# Fitting a minibinder to a hydrophobic helical surface

A protein surface rich in leucine, isoleucine, methionine and aromatic rings poses a problem of fit. A partner must shield those groups from water without crowding them, while accommodating the hydroxyls and charges scattered among them. The target here, a transcriptional activator domain-containing protein from Lysinibacillus, presented such a surface to an 84-residue minibinder, which met it with two helices and their connecting loop.

Target sequence: MDIERAEALLQDYRGEFMATMAYPIASKANLMNKLFTQLLKELAHYYEQVQDVKNLERSLLIDLKLNPYSDQAVQQLIKHYANIGNRAEAIKIYRSF

Starting binder: SEEEEAEDEEAIQIAEMIQSGIDQVKYIFSRLTDDGAKKFIRLFIQAFRDSVHAFQKAIKTPLAVLLFKEALEELDELEADVNS

Predicted structure:
Amino acid sequence: MDIERAEALLQDYRGEFMATMAYPIASKANLMNKLFTQLLKELAHYYEQVQDVKNLERSLLIDLKLNPYSDQAVQQLIKHYANIGNRAEAIKIYRSF
Amino acid sequence: SEEEEAEDEEAIQIAEMIQSGIDQVKYIFSRLTDDGAKKFIRLFIQAFRDSVHAFQKAIKTPLAVLLFKEALEELDELEADVNS
């Protein structure tokens, strides 16, 4: 797992958070959501690297559940089902969005 | 006072934001409990803890003190669950 990339994302978050302390809370909520989404994508990347197909699928389904309007989350899931040969699920996701 | 009321409203919004993040982490942990997931979750908890500490320095009304203390306690409980 690339913990160094995840720690770099955390440090970027800290820097941006402190730089925006005087800004409205909505800006800070956006930074927190950005960090959360970035870390979730790093986790999915980790599962790809270690070829943990089951946890990769779980992480992509979580990303879609939490970000239901994300074109990226939909495309990643379609790609995943195509890669593992699950045509039925890939078509189902494609037609649902 | 008007200033205290504005700070209390901001503290409430901050606490709601932190709770939403905690709920999202709980959702992830309910589905992913391997060592890789735990490491990423601990980093997220650390980011939230750091944010609460920054807000504690900025807002010190009695309500804010209570809300931020409760947020830190819940983050500690979540981290303990992750470490178990």

All structures and binding changes described here were predicted by a model, and none was measured. Each round introduced mutations into the running best, the highest-ranked binder up to that point.

## Round 1

The mutation p.Arg31Leu replaced a helix 1 arginine that lay against target Ile62. The predicted call was no difference, and the starting design remained the running best. Leucine still touched Ile62, suggesting that this contact needed only a stretch of hydrocarbon, which either residue could supply.

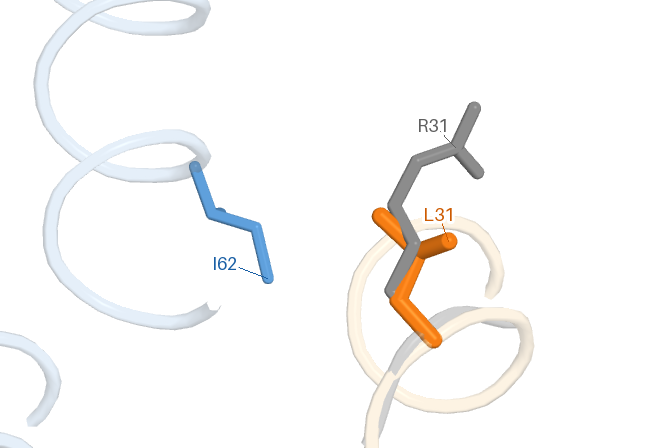
The site of p.Arg31Leu, with the old side chain in gray, the new one in orange and target Ile62 in blue. Here and below, any dashes link polar atoms that lie close in one sampled model; a bond that most other predictions lack is treated as absent in the text.

## Round 2

In helix 2, p.Leu43Met changed a residue resting on target Ala6 and Glu7. Its modelled effect was to leave binding as it was, and it was not kept. Methionine touched target Ile3, Ala6 and Leu10, apparently trading one patch for another of similar value.

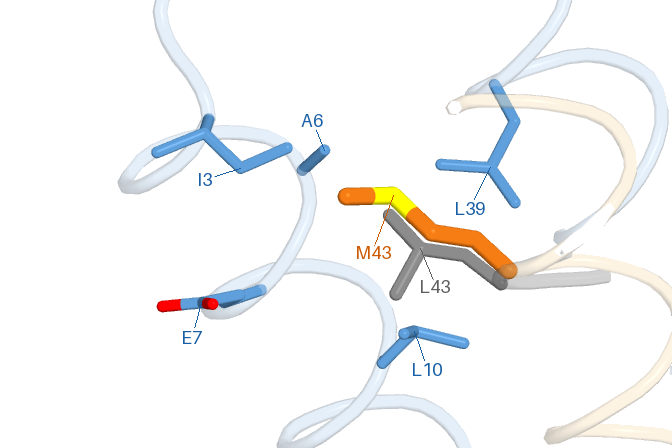
The p.Leu43Met site beside target Ile3, Ala6, Glu7 and Leu10.

## Round 3

The set p.Met17Phe + p.Gln24Met + p.Ala37Phe altered both helices. Binder Met17 had covered target Ile25, Ala29 and Met32, Gln24 had met target Phe36, and Ala37 had grazed target Leu43 and Tyr47. These mutations were expected to lower affinity sharply and were dropped. The model could not place the binder reliably. The added rings may have crowded the interface, but no single mutation could be blamed.

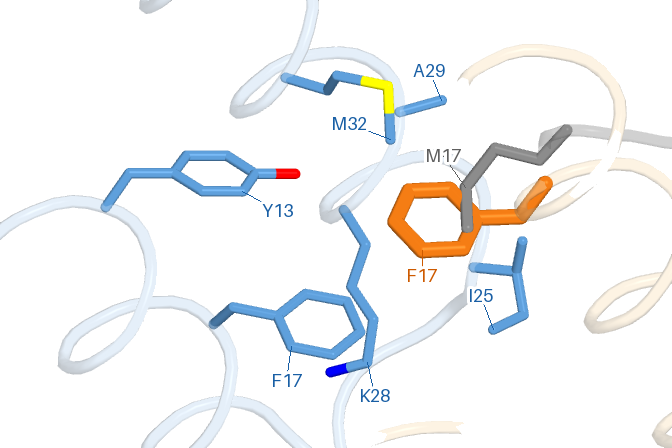
The p.Met17Phe site near target Ile25, Lys28, Ala29 and Met32.

## Round 4

With p.Gln24Phe + p.Asp34Asn, the binder exchanged the glutamine on target Phe36 and a loop aspartate hydrogen-bonded to target Tyr47. The complex was predicted to be much looser than with the running best, which stood. No dependable arrangement emerged. Neutral asparagine generally accepts hydrogen bonds less strongly than aspartate, one possible contribution.

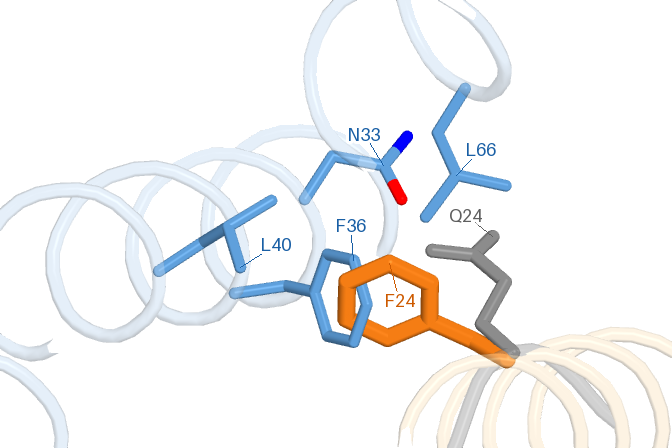
The p.Gln24Phe site, overlaid on the earlier pose, with target Phe36, Leu40 and Leu66.

## Round 5

Next came p.Ile14Tyr + p.Met17Asp + p.Asp34Leu. Binder Ile14 and Met17 had shared the patch around target Ile25, while Asp34 bonded to target Tyr47. The prediction was a far poorer binder, and the set was discarded. Its placement was uncertain, but putting a charge on a nonpolar patch and removing a hydrogen bond were both plausible costs.

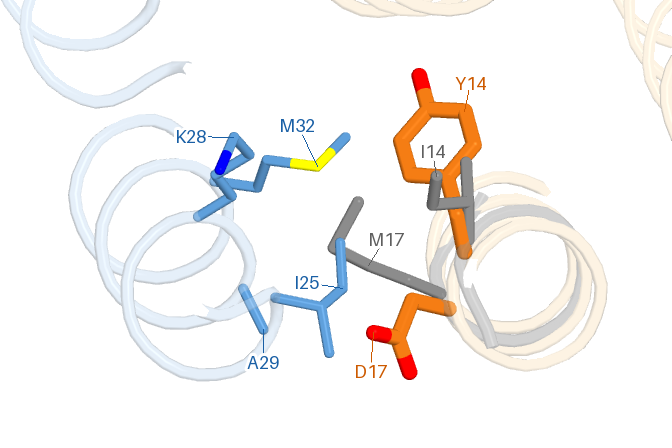
The p.Ile14Tyr + p.Met17Asp sites, overlaid on the earlier pose, with target Ile25, Lys28, Ala29 and Met32.

## Round 6

The mutation p.Ala54Leu enlarged a helix 2 residue touching target Met21. The computed call was no difference, so alanine stayed. Leucine also reached target Phe17 and Met18, but binder Phe55 lost target Met21 and Ile25. One residue's gain may have cancelled its neighbor's loss.

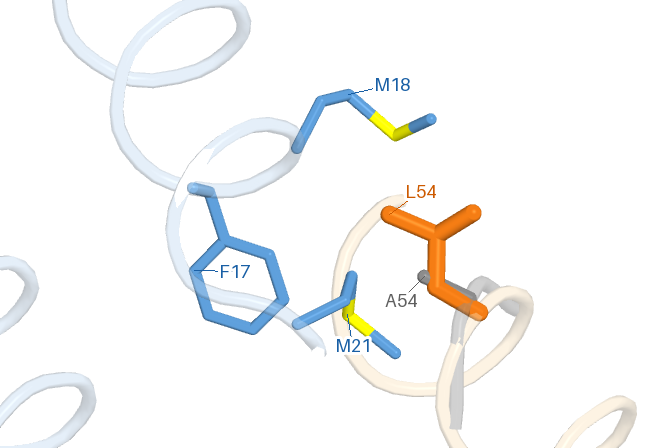
The p.Ala54Leu site with target Phe17, Met18 and Met21.

## Round 7

Three aromatic residues changed in p.Tyr27Trp + p.Phe40Glu + p.Phe44Trp. Binder Tyr27 had leaned on target Ile62 and Lys65; Phe40 had nestled among target Met1, Ala6, Leu39, Glu42 and Leu43; and Phe44 had covered target Leu35, Phe36 and Leu39. The predicted effect was to weaken binding greatly, and none was retained. No trustworthy complex was obtained. A carboxylate in a largely nonpolar pocket beside target Glu42 was a likely liability, though either bulky tryptophan could also have interfered.

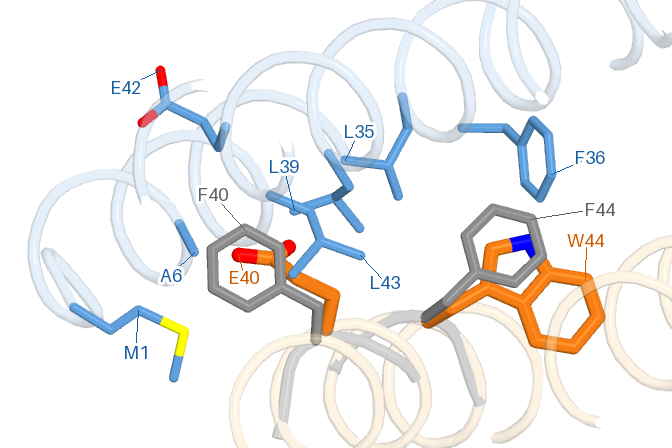
The p.Phe40Glu + p.Phe44Trp sites, overlaid on the earlier pose, with target Phe36, Leu39, Glu42 and Leu43.

## Round 8

The pair p.Val25Ile + p.Ala37Glu changed residues with only glancing contacts, the valine with target Phe36 and the alanine with target Leu43 and Tyr47. It was expected to lower affinity severely and was set aside. The binding geometry was unresolved. A lightly touching alanine can still occupy a tight space, and this one may have lacked room for a charged replacement.

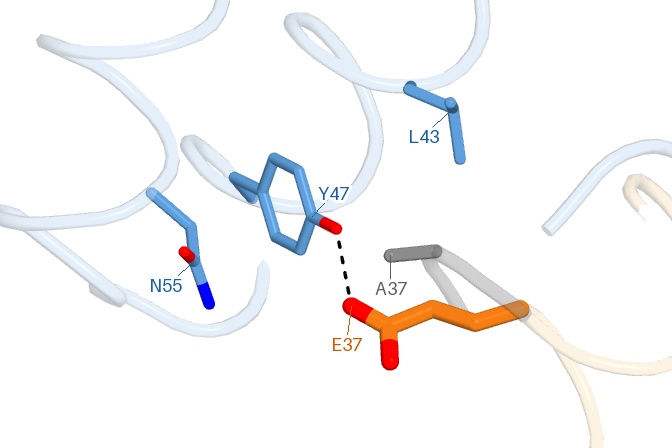
The p.Ala37Glu site near target Leu43, Tyr47 and Asn55.

## Round 9

In p.Arg31Met + p.Asp34Lys, the outgoing residues had contacted target Ile62 and Tyr47, respectively. The modelled complex was far looser than with the running best, which was kept. The variant had no convincing orientation. Because binder position 31 had tolerated leucine, suspicion fell mainly on the charge reversal in the loop.

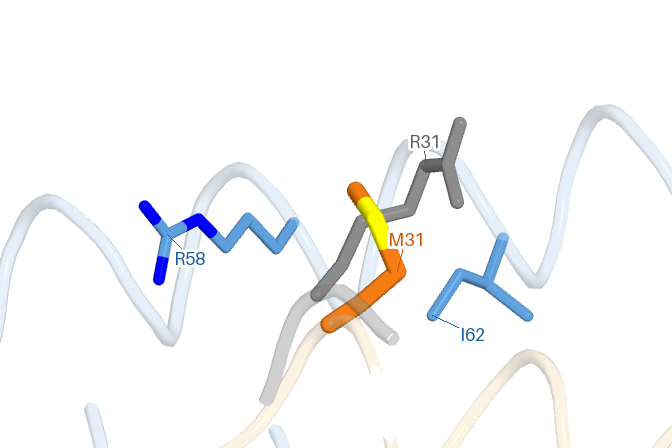
The p.Arg31Met site beside target Arg58 and Ile62.

## Round 10

The single mutation p.Ile28Glu replaced a helix 1 isoleucine lying on target Phe36. The variant was predicted to be a much poorer binder and was not adopted. Glutamate touched target Ile62 and formed a salt bridge with target Lys65, but binder Tyr27 lost both those partners and binder Arg31 lost Ile62. The ion pair apparently could not repay the disrupted packing and the cost of stripping water from a charge.

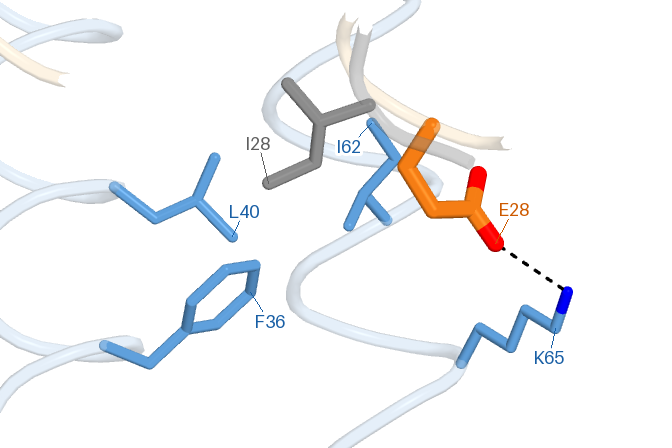
The p.Ile28Glu site among target Phe36, Leu40, Ile62 and Lys65.

## Round 11

The pair p.Leu32His + p.Ala58Glu altered a loop leucine surrounded by target Tyr47, Asn55, Arg58, Ser59 and Ile62, and a helix 2 alanine skimming target Met21. The predicted call was far worse, and both were rejected. Histidine kept target Tyr47 and hydrogen-bonded to Asn55 but lost the rest of the pocket, while glutamate remained peripheral. Lost loop packing seemed the likelier cause.

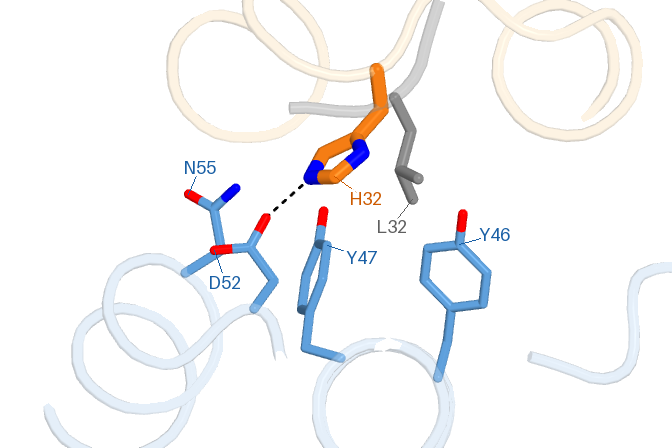
The p.Leu32His site, with the old binder overlaid on the new pose, near target Tyr46, Tyr47, Asp52 and Asn55.

## Round 12

The mutation p.Phe44Met exchanged the helix 2 ring on target Leu35, Phe36 and Leu39 for a flexible thioether chain. Its computed effect was to strengthen binding, and the variant became the running best. Methionine touched the same residues, so the contacts alone did not explain the gain. It may have conformed more easily to the space between them.

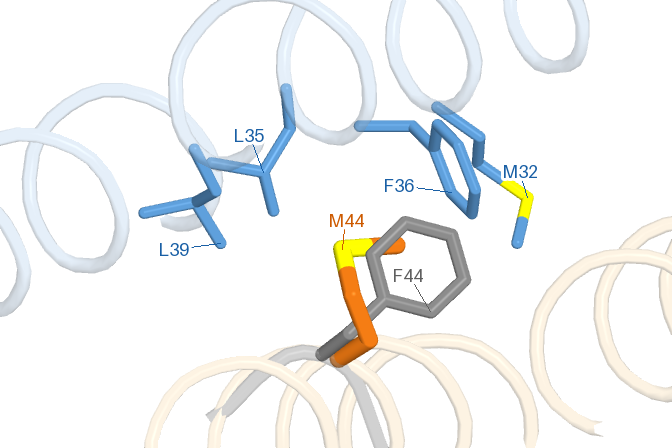
The p.Phe44Met site with target Met32, Leu35, Phe36 and Leu39.

## Round 13

The set p.Gln13Ile + p.Leu32Val + p.Phe55Trp spanned the interface. Binder Gln13 had touched target Ile25, Leu32 had filled the pocket between target Asn55 and Ile62, and Phe55 had covered target Phe17, Met21 and Ile25. The mutations were expected to lower affinity and were not carried forward. Isoleucine scarcely reached target Ile25, valine held only target Arg58, and tryptophan lay on target Phe17, Lys28 and Met32. Valine was perhaps too short for the pocket, although its effect was not isolated.

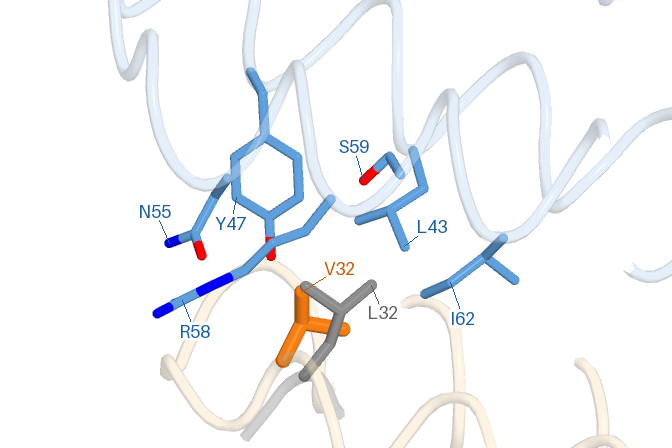
The p.Leu32Val site near target Asn55, Arg58, Ser59 and Ile62.

## Round 14

On its own, p.Asp34Trp replaced the loop's hydrogen-bond partner for target Tyr47. The complex was predicted to be far looser, so aspartate stayed. The model found no reliable placement. Changing this position was thus sufficient for a large predicted loss, consistent with a need for a compact carboxylate beside the tyrosine.

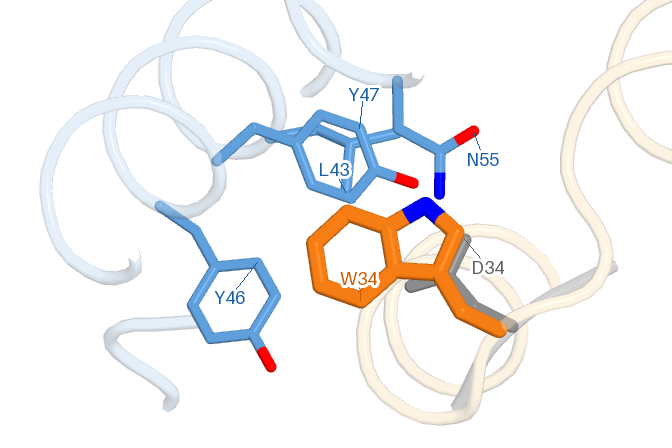
The p.Asp34Trp site, overlaid on the earlier pose, with target Leu43, Tyr46, Tyr47 and Asn55.

## Round 15

The combination p.Leu32Ala + p.Ala37Glu + p.Phe48Tyr changed the leucine in the pocket by target Ile62, the alanine near target Leu43 and Tyr47, and a helix 2 ring on target Met32. It gave a much poorer predicted binder and was discarded. Its contacts could not be assigned with confidence. An emptied pocket or new polar groups against nonpolar surface could have been responsible.

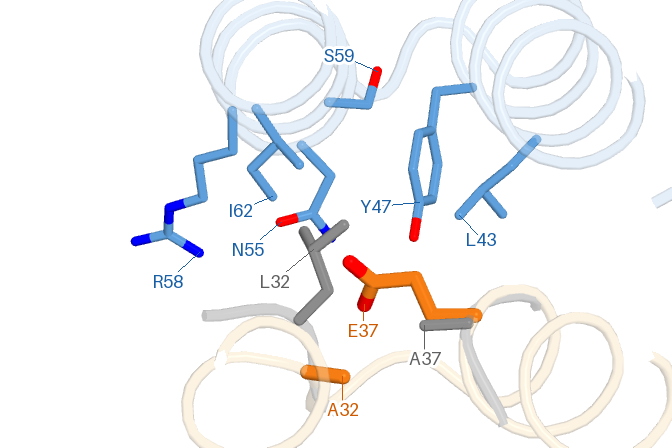
The p.Leu32Ala + p.Ala37Glu sites, overlaid on the earlier pose, with target Leu43, Tyr47, Arg58 and Ile62.

## Round 16

The pair p.Arg31Asn + p.Gly36Met replaced the arginine on target Ile62 and a glycine, early in helix 2, that hardly reached target Met1, Leu43 and Tyr46. The predicted call was better, and both entered the running best. Asparagine kept the Ile62 contact, methionine settled against target Leu43 and Tyr46, and binder Ile28 gained target Leu66. Filling vacant space with a helix-favoring side chain offered a reasonable explanation, though neither mutation was tested alone.

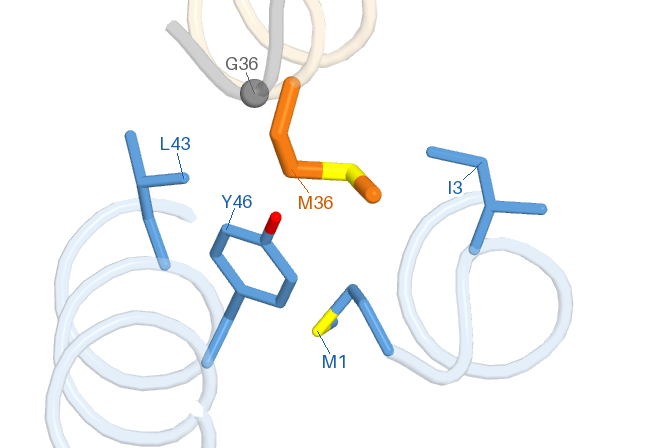
The p.Gly36Met site among target Met1, Ile3, Leu43 and Tyr46.

## Round 17

In p.Ile14Trp + p.Asp34Leu + p.Lys39Leu, the original residues had contacted target Ile25, Tyr47 and Ile3, respectively. The modelled effect was to weaken binding drastically, leaving the running best unchanged. No credible docking resulted. Leucine's inability to hydrogen-bond to target Tyr47 fitted the earlier pattern, without clearing the other mutations.

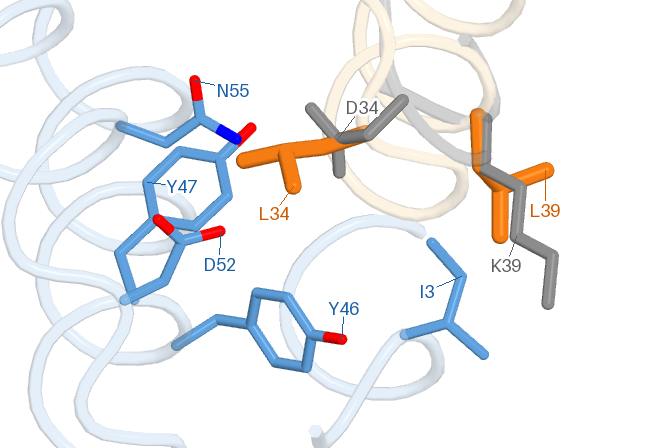
The p.Asp34Leu + p.Lys39Leu sites, overlaid on the earlier pose, with target Ile3, Tyr46 and Tyr47.

## Round 18

The pair p.Asp34Tyr + p.Met44Leu changed the aspartate bonded to target Tyr47 and the methionine then resting on target Phe36 and Leu39. It was expected to lower affinity steeply and was dropped. The binder's position was again uncertain. Losing the carboxylate may have sufficed, so leucine could not be judged separately.

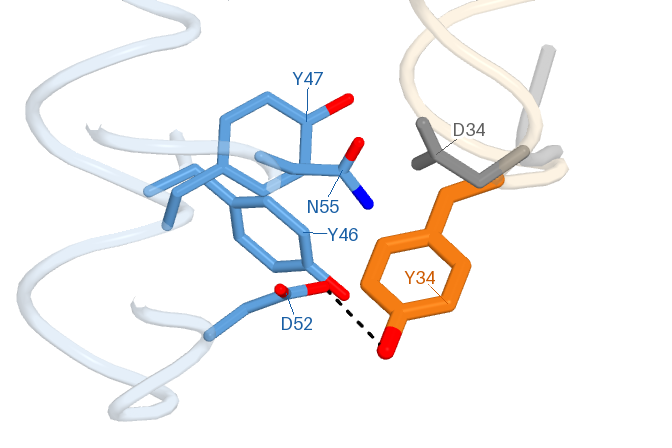
The p.Asp34Tyr site near target Tyr46, Tyr47, Asp52 and Asn55.

## Round 19

The set p.Ile14Ser + p.Asn31Leu + p.Phe48Leu replaced the isoleucine on target Ile25, the asparagine on target Ile62, and the phenylalanine on target Met32 and Phe36. The complex was predicted to be tighter than with the running best, and all three were kept. Serine only brushed target Ile25, while the leucines retained target Ile62 and Phe36, respectively. Elsewhere, binder Met17 gained target Phe17 and binder Phe55 gained target Ile25, although binder Ile28 lost target Leu66. Smaller side chains may have let the helices settle more snugly, but the credit belonged to the set.

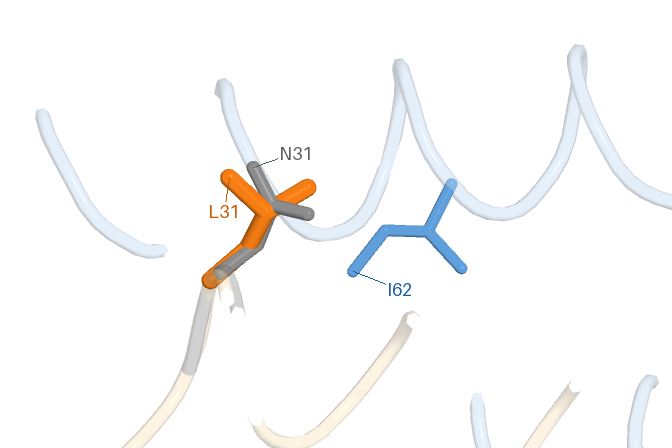
The p.Asn31Leu site beside target Ile62.

## What this target wants from a binder

The best design overall carried p.Ile14Ser + p.Arg31Leu + p.Gly36Met + p.Phe44Met + p.Phe48Leu. It ranked far above the start in predicted binding, with a confidently modelled interface.

Final binder: SEEEEAEDEEAIQSAEMIQSGIDQVKYIFSLLTDDMAKKFIRLMIQALRDSVHAFQKAIKTPLAVLLFKEALEELDELEADVNS

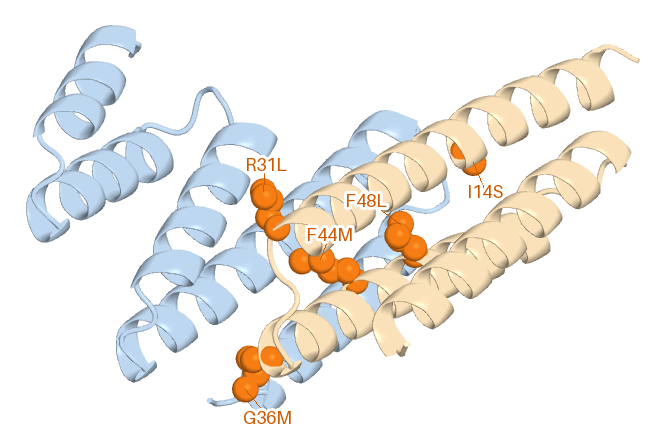
The final complex, with the target in pale blue, the binder in pale orange and side chains differing from the start as orange spheres.

In the binder's loop, the predictions favored Asp34 hydrogen-bonded to target Tyr47 and Leu32 filling the adjacent pocket. Every variant that replaced either ranked lower, although only Asp34 was changed alone.

Along helix 2, they favored nonpolar side chains matched to the available space: Met36 against target Leu43 and Tyr46, Phe40 in its pocket, flexible Met44 on target Phe36 and Leu39, and Leu48 on target Phe36. Binder Asp50 formed a salt bridge with target Arg14 and binder Ser51 a hydrogen bond with target Tyr13, but neither was varied. On helix 1, the favored design kept hydrophobic Met17 and Ile28, whereas position 31 accepted varied chemistry.

The predictions argued against a charge at binder position 28 and, less certainly because other mutations came with them, at positions 17, 37 and 40. Added aromatic bulk appeared only in lower-ranked variants. Overall, they favored close nonpolar packing around a preserved loop, and did not reward new polar bonds made at the expense of that packing.